An aspartate at the end of a helix, with a glycine and two tyrosines close by, was the most distinctive residue of the site on this helix-turn-helix transcriptional regulator from Sphingobacterium. The binder was a helical miniprotein of 63 residues.

Target sequence: MVQLSFTATYIINKIKFLRFVLGISAEQLSANISMSDSYISSVESMANKSQYPHAILIKIADVLGCTVRDFYPPDEILLENDGEYITKTIISLSNLEDVKKVLTGLIDDGYFSKSRAFEDITKYLHINGKPESTVVKKGLEWTIENGLLTMNDGKFIAG

Starting design: VSEEELRAKYEEAKRAIDDWGLVQQWKILFRRYLLRRRAGDEEGAERLAREGMAQLEEFLASQ

Modelled complex:
């Protein structure tokens, strides 16, 4: 199991989360920062110790319409985890708890201010026709059970 | 193009559109506009505002 600093792992996960909410694939993000198509997915891999250099974080922030500071944990979390090396665990749409976080992020971003069919959601997350679609379906059921979304005529909407 | 004009047009377009990818592109452009203004890059901010307004007006005209 590869280890990385807490902060480097946090930054990678934050960027991955943000690209999910924005509907941007790893390949699209790589191209938008003028890197090879596999660059972002390579850094997101749990199989290596890759992390983003500062110059790349600047490019990513510009492309995503935010600041480099937005990728860092709050000071309280930094202090609690100062100097720690952790297993490089990266969020995945194959993990139900991570899907719940991503769906909550989409709700908070306003994605569900309009009705979305299941296929719309899986296309937006770039997982249409993939096994991750089953996990997202379970996550959507969770949102219904917890009153975060309602389903009308087979489509999902907030509020 | 003022911030208020751009914001109003964005909100109008957002209500009319189902393609959330386009909404995200417009949101990113608006955030970049705000960052340029805060940094004092008035020329860059103005270019982004004109680009944003043009894209939004083109979308709305196509409805």
């Amino acid at each position: 199991m590869v280890q990385l600093s807490f902060t480097a792992t946090y930054i990678i996960n934050k960027i991955k989360f943000l690209r999910f909410v924005l509907g941007i694939s790893a390949e699209q993000l790589s191209a938008n920062i003028s890197m090879s198509d596999s660059y972002i997915s390579s850094v997101e891999s749990m199989a290596n110790k890759s992390q983003y250099p500062h110059a790349i974080l600047i490019k990513i922030a510009d492309v995503l319409g935010c600041t480099v500071r937005d990728f860092y944990p709050p000071d309280e979390i930094l202090l609690e985890n100062d100097g720690e090396y952790i297993t490089k665990t990266i969020i995945s749409l194959s993990n139900l708890e991570d899907v719940k976080k991503v769906l909550t992020g989409l709700i908070d971003d306003g994605y569900f201010s309009k009705s979305r069919a299941f296929e719309d959601i899986t296309k937006y997350l770039h997982i249409n026709g993939k096994p991750e679609s089953t996990v997202v379906k379970k996550g959507l059921e969770w949102t219904i059970e917890n009153g975060l979304l309602t389903m009308n005529d087979g489509k999902f909407i907030a509020g | 193009v003022s911030e208020e004009e751009l914001r109003a047009k964005y909100e109008e377009a957002k209500r009319a559109i189902d393609d959330w990818g386009l909404v995200q592109q417009w949101k990113i452009l608006f955030r970049r506009y705000l960052l340029r203004r805060r940094a004092g890059d008035e020329e860059g901010a103005e270019r982004l505002a004109r680009e944003g307004m043009a894209q939004l007006e083109e979308f709305l005209a196509s409805q």

All structures and outcomes came from a model's prediction of each interface, and none was measured.

That aspartate, target D109, initially formed hydrogen bonds with binder W20 and Q24 and a salt bridge with binder K27, all on the second helix. Farther along this helix, I28, R31, R32 and L35 met the target stretch from D62 to T67. Just before it, binder R15 and D18 made backbone hydrogen bonds to target K114 and R116.

With the mutation W20F, predicted affinity rose above that of the starting design. The tryptophan had hydrogen-bonded to target D109 and rested against G110, Y111, R116 and Y124. Phenylalanine kept only the packing against G110, Y111 and Y124, but in the binder's loop I17 gained a backbone hydrogen bond, and D18 a salt bridge, to target K114. The smaller ring may have let the loop settle closer. This mutant became the working design.

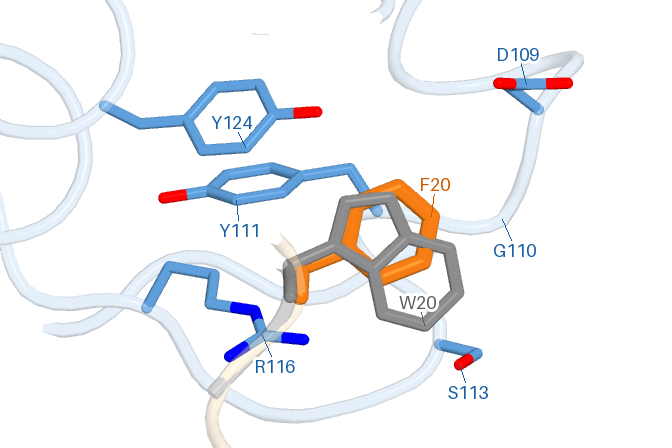
W20F, with the old side chain in gray, the new one in orange, and target D109, G110, Y111, S113, R116 and Y124 in blue. Dashes in these pictures mark polar contacts in a single prediction; the text follows the consensus of the predictions, so the two can differ.

K14E+I17A+Q25R sent computed binding up and was carried forward. Position 14, on the binder's first helix, only grazed target K114 with either side chain. Alanine 17 lost the backbone hydrogen bond to K114, and binder position 25 had no lasting target contact before or after. Removing a positive charge near a target lysine could have eased repulsion, but the contacts neither explained the gain nor singled out a mutation.

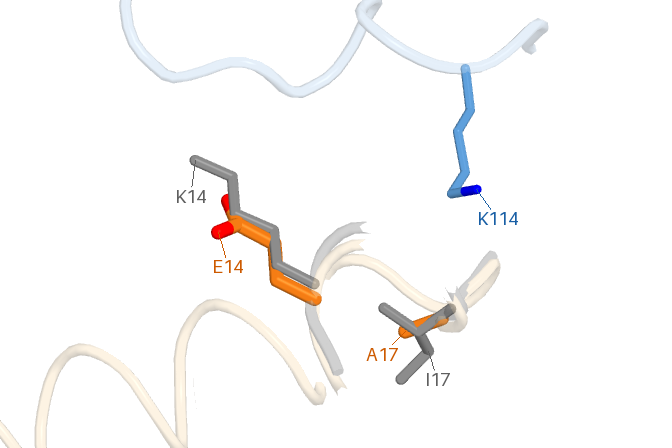
I17A and K14E beside target K114.

R31Q caused a large fall in predicted affinity. The arginine had lain against target G65, and with glutamine there the binder could no longer be placed reliably. Glycine leaves the backbone exposed, and a long arginine side chain may have covered that surface in a way the shorter glutamine could not. R31 was retained.

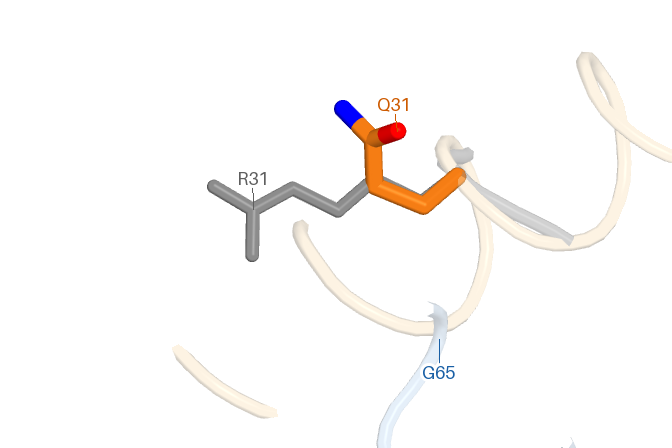
R31Q near target G65.

For R36L, computed binding went sharply down. In the working design, R36 had come to form a salt bridge with target D62, whereas the mutant had no dependable bound arrangement. Leucine cannot pair with a carboxylate, which suggested that this charge pair helped anchor the far end of the helix. The arginine stayed.

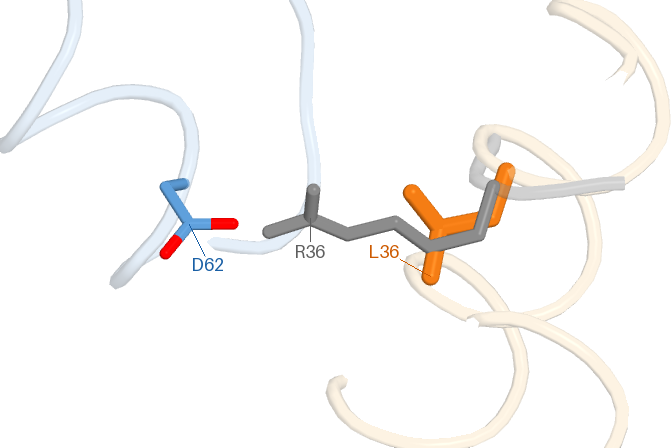
R36L shown with target D62.

E14I left predicted affinity essentially unchanged and was not adopted. Glutamate and isoleucine both merely brushed target K114, so a negative charge at this peripheral binder position appeared unnecessary.

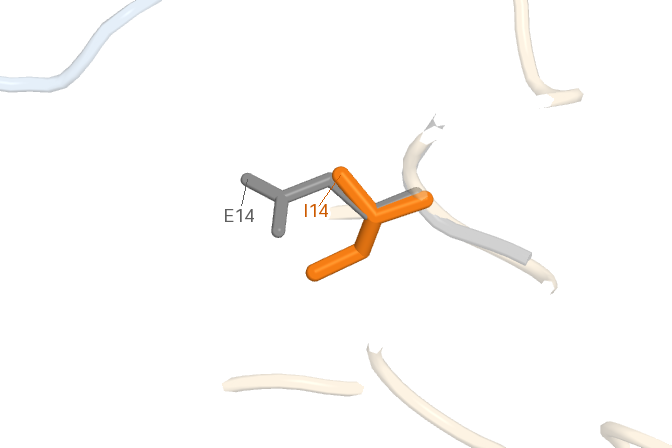
E14I, with no target residue near enough to be drawn.

The mutant Q24T+L35R+R36Q was expected to hurt binding severely. Binder Q24 had hydrogen-bonded to target D109, Y124 and the backbone of V21 while leaning on L22. Binder L35 had covered target C66 and T67, and R36 had paired with target D62. With the glutamine shortened, the leucine exchanged for a charged residue and the arginine neutralized, no convincing complex emerged. Any of these changes could have been responsible, and none was kept.

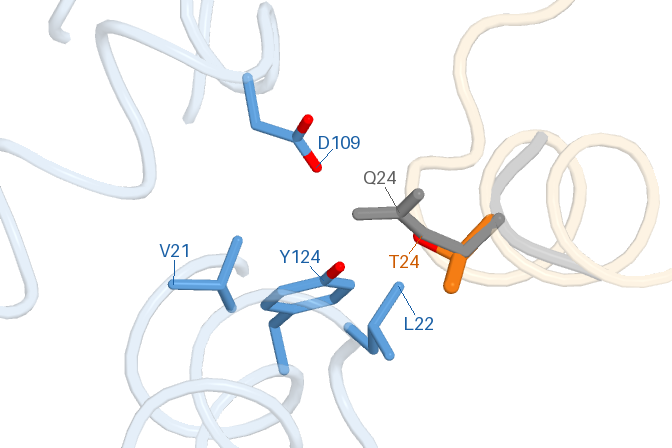
Q24T among target V21, L22, D109 and Y124.

Under D18L+F20H+R32H, predicted affinity fell steeply, and the working design stood. Binder D18 had made a backbone hydrogen bond to target R116, F20 had sat on the target's glycine and tyrosine patch, and R32 had both packed and formed a salt bridge with target D62. The mutant's position on the target was uncertain. Histidine is more polar than phenylalanine and, unlike arginine, mostly uncharged, so either replacement might have cost an interaction, as might the loss of the loop's acid.

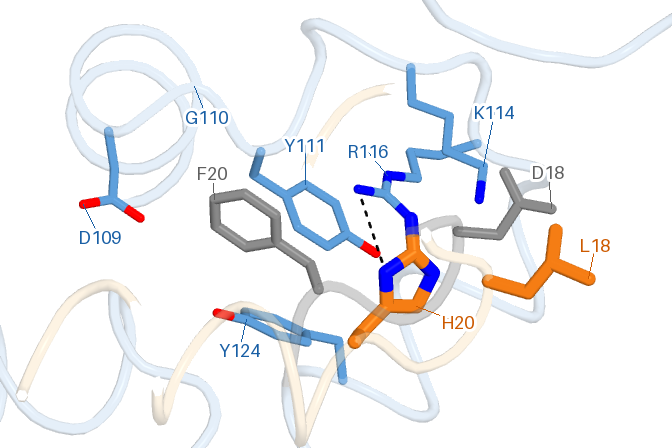
F20H and D18L with target D109, G110, Y111, K114, R116 and Y124.

F20R+Q24N+R32L drove computed binding far down and was set aside. It put a charge where binder F20 had met target G110, Y111 and Y124, shortened the hydrogen-bonding side chain at position 24, and removed a salt bridge to target D62. Each was a plausible liability, but without a trustworthy structure or separate mutants they could not be told apart.

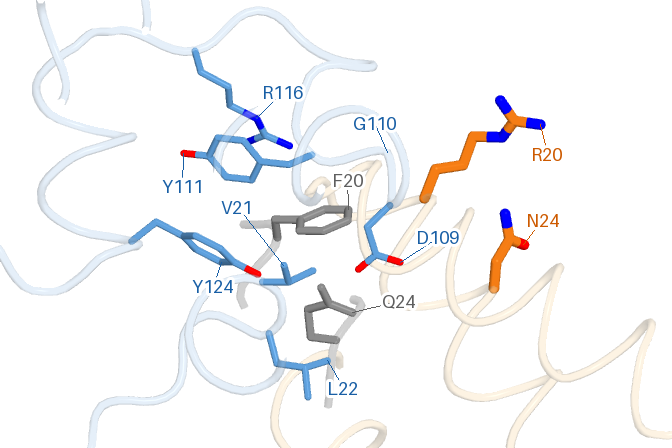
F20R and Q24N alongside target V21, L22, D109, Y111 and Y124.

I28V lowered predicted affinity. Isoleucine had spanned target L22 and L64, whereas valine, one carbon smaller, reached only L64. The salt bridge from binder K27 to target D109 also disappeared. The full length of isoleucine seemed necessary to bridge the hydrophobic leucines and perhaps to seat the helix, and I28 remained.

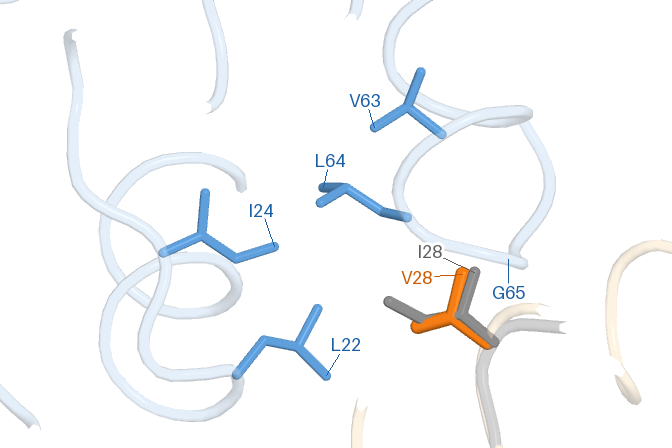
I28V facing target L22, I24, V63, L64 and G65.

F20W+L29D+L56V was expected to hurt binding and went no further. The restored tryptophan regained its hydrogen bond to target D109, and binder R31 gained one to the backbone of target G65, but binder K27 and R36 lost their salt bridges to target D109 and D62. Binder positions 29 and 56 made no consistent target contact in either design, although replacing their leucines might have disturbed the binder's own fold. The result agreed with the earlier preference for phenylalanine without isolating it.

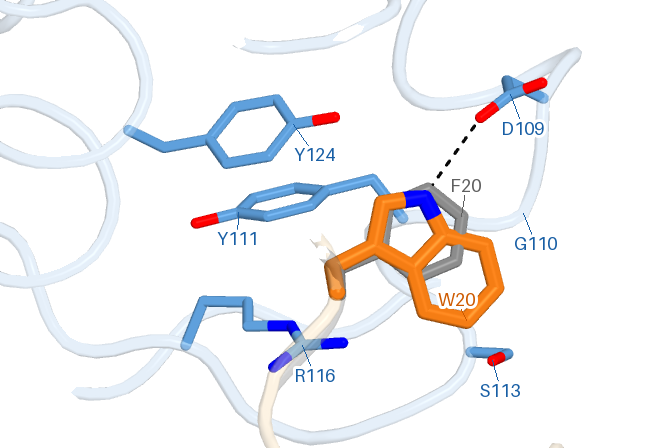
F20W against target D109, G110, Y111, R116 and Y124.

With D18E+F20V+K27H, computed binding dropped a long way, and the mutant was discarded. The original residues had supplied, respectively, a backbone hydrogen bond to target R116, aromatic packing on the target tyrosines and a salt bridge to target D109. No well-defined complex was predicted afterward. Valine may have been too small for the patch, or histidine a poor partner for the aspartate, and the longer loop residue could also have contributed.

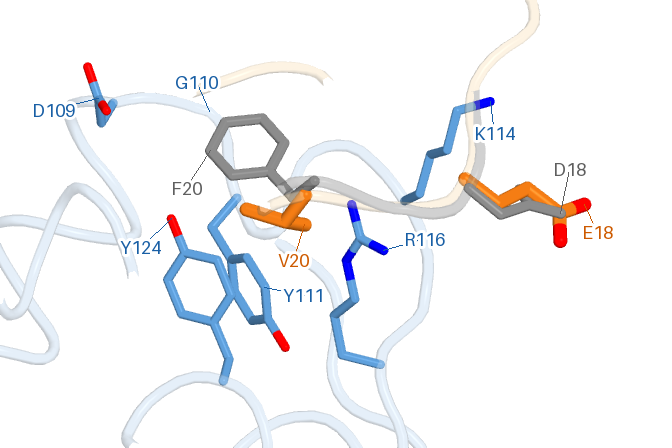
F20V and D18E near target D109, G110, Y111, K114, R116 and Y124.

F20M+I28K brought a steep fall in predicted affinity, leaving the working design as it was. A flexible chain replaced the ring on the target tyrosines, and a charged amine replaced the hydrocarbon against target L22 and L64. Burying lysine among leucines would probably be costly, but the binding mode was unresolved and the methionine could not be cleared of blame.

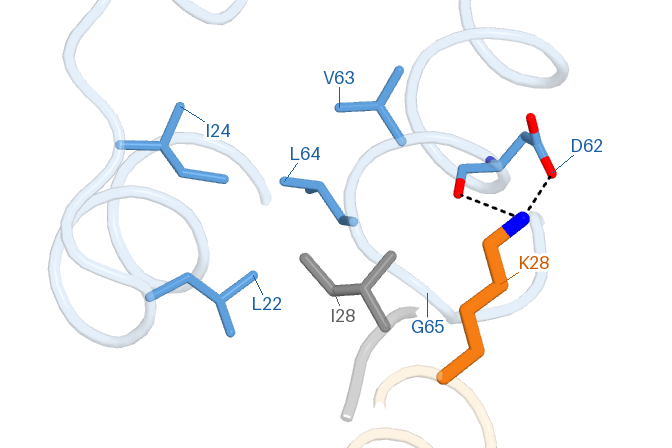
I28K with target L22, I24, D62, V63, L64 and G65.

The combination E14K+A17M+R31K was expected to hurt binding greatly and was not retained. Binder E14 and A17 had only skimmed target K114, while R31 had rested on target G65, and the mutant could not be positioned with any certainty. Together with R31Q, this hinted that the shape of arginine mattered beyond its charge, although the accompanying mutations left that open.

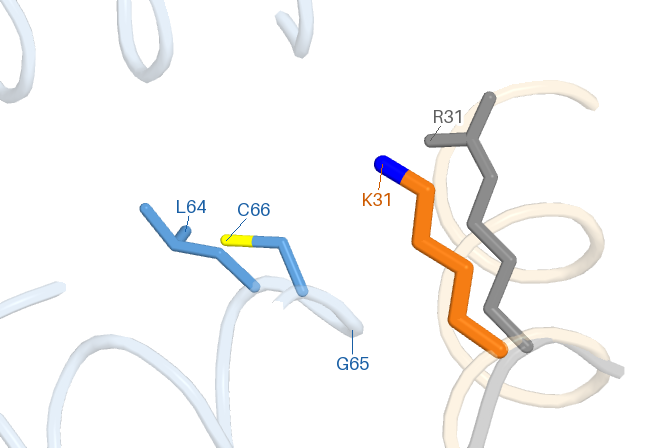
R31K next to target L64, G65 and C66.

After I28Y+R36K, computed binding went down markedly, and neither mutation was kept. Binder I28 had fitted against target L22 and L64, and R36 had paired with target D62, but the mutant yielded no credible placement. Tyrosine may have been too bulky for the space by the leucines, or lysine may have lacked the reach and forked head with which arginine engages a carboxylate.

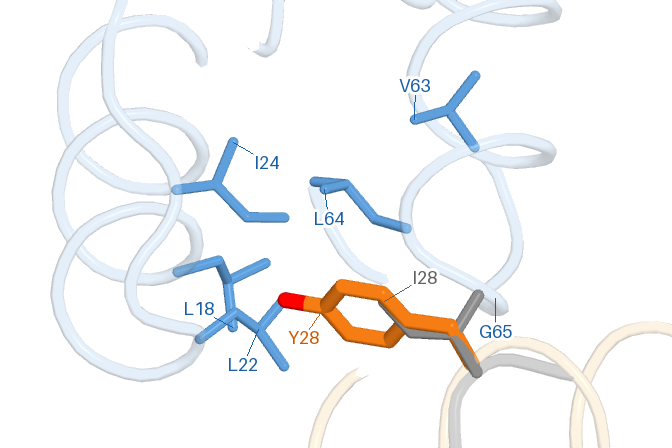
I28Y amid target L18, L22, I24, V63, L64 and G65.

E14Y+K27R raised predicted affinity and became the working design. Binder position 14 remained in only glancing contact with target K114. At position 27, the lysine's salt bridge with target D109 gave way to a hydrogen bond from arginine to that residue's backbone. Arginine suits the exposed carbonyls at a helix end, which offered one possible explanation, but neither mutation was tested alone.

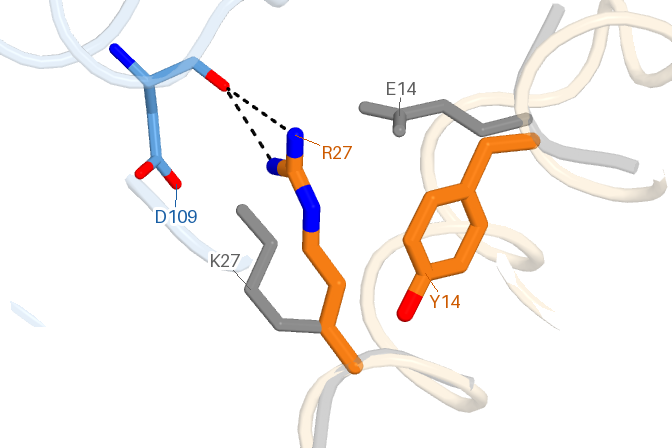
K27R and E14Y shown with target D109.

With Q24R, predicted affinity fell sharply, and the glutamine was kept. Its neutral amide, able both to donate and to accept hydrogen bonds, had linked target V21, D109 and Y124 while lying against L22. Arginine gave no reliable complex despite the nearby aspartate, probably because a longer side chain that only donates could not reproduce that network.

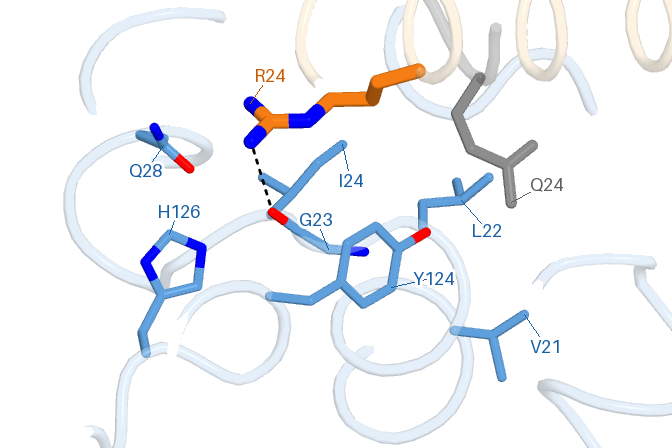
Q24R surrounded by target V21, L22, G23, I24, Q28, Y124 and H126.

The best design overall was therefore K14Y+I17A+W20F+Q25R+K27R relative to the start. Its predicted affinity was far higher than that of the starting design, and its interface was modelled with confidence.

Final design: VSEEELRAKYEEAYRAADDFGLVQRWRILFRRYLLRRRAGDEEGAERLAREGMAQLEEFLASQ

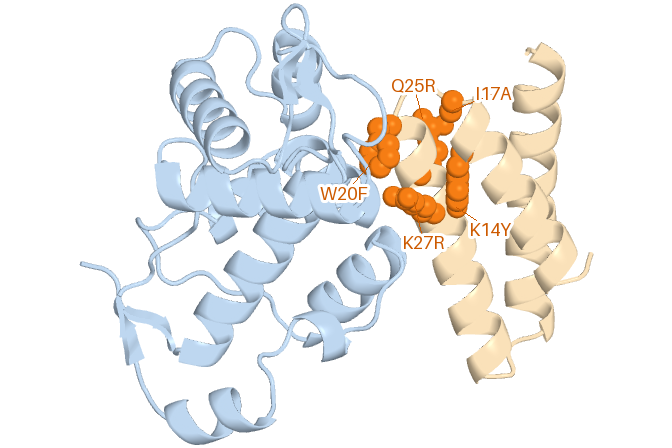
The whole final complex, with the target in pale blue, the binder in pale orange and the side chains that differ from the start as orange spheres.

Taken together, the predictions favored a binder that laid one helix across the site between the target's D109 and D62. At one end, binder position 20 preferred phenylalanine to tryptophan against target G110, Y111 and Y124. Position 24 called for glutamine, bonding to target V21, D109 and Y124, and position 27 held a long basic residue beside target D109, arginine in the best design. In the middle, binder I28 bridged target L22 and L64, and R31 covered target G65. At the other end, binder R32 and R36 paired with target D62, while L35 rested on target C66 and T67. Binder residues 15, 17 and 18 added backbone hydrogen bonds to target K114 and R116, with D18 also pairing with K114, whereas binder position 14 tolerated quite different side chains.

The changes most clearly disfavored, because each was tested alone, were shortening the binder's I28 to valine, enlarging Q24 to arginine, and replacing R31 with glutamine or R36 with leucine. Nonaromatic residues or histidine at position 20, lysine or tyrosine at 28, and replacements of R32 or L35 appeared only in combinations with much poorer predicted binding, which made them choices to avoid on less direct evidence.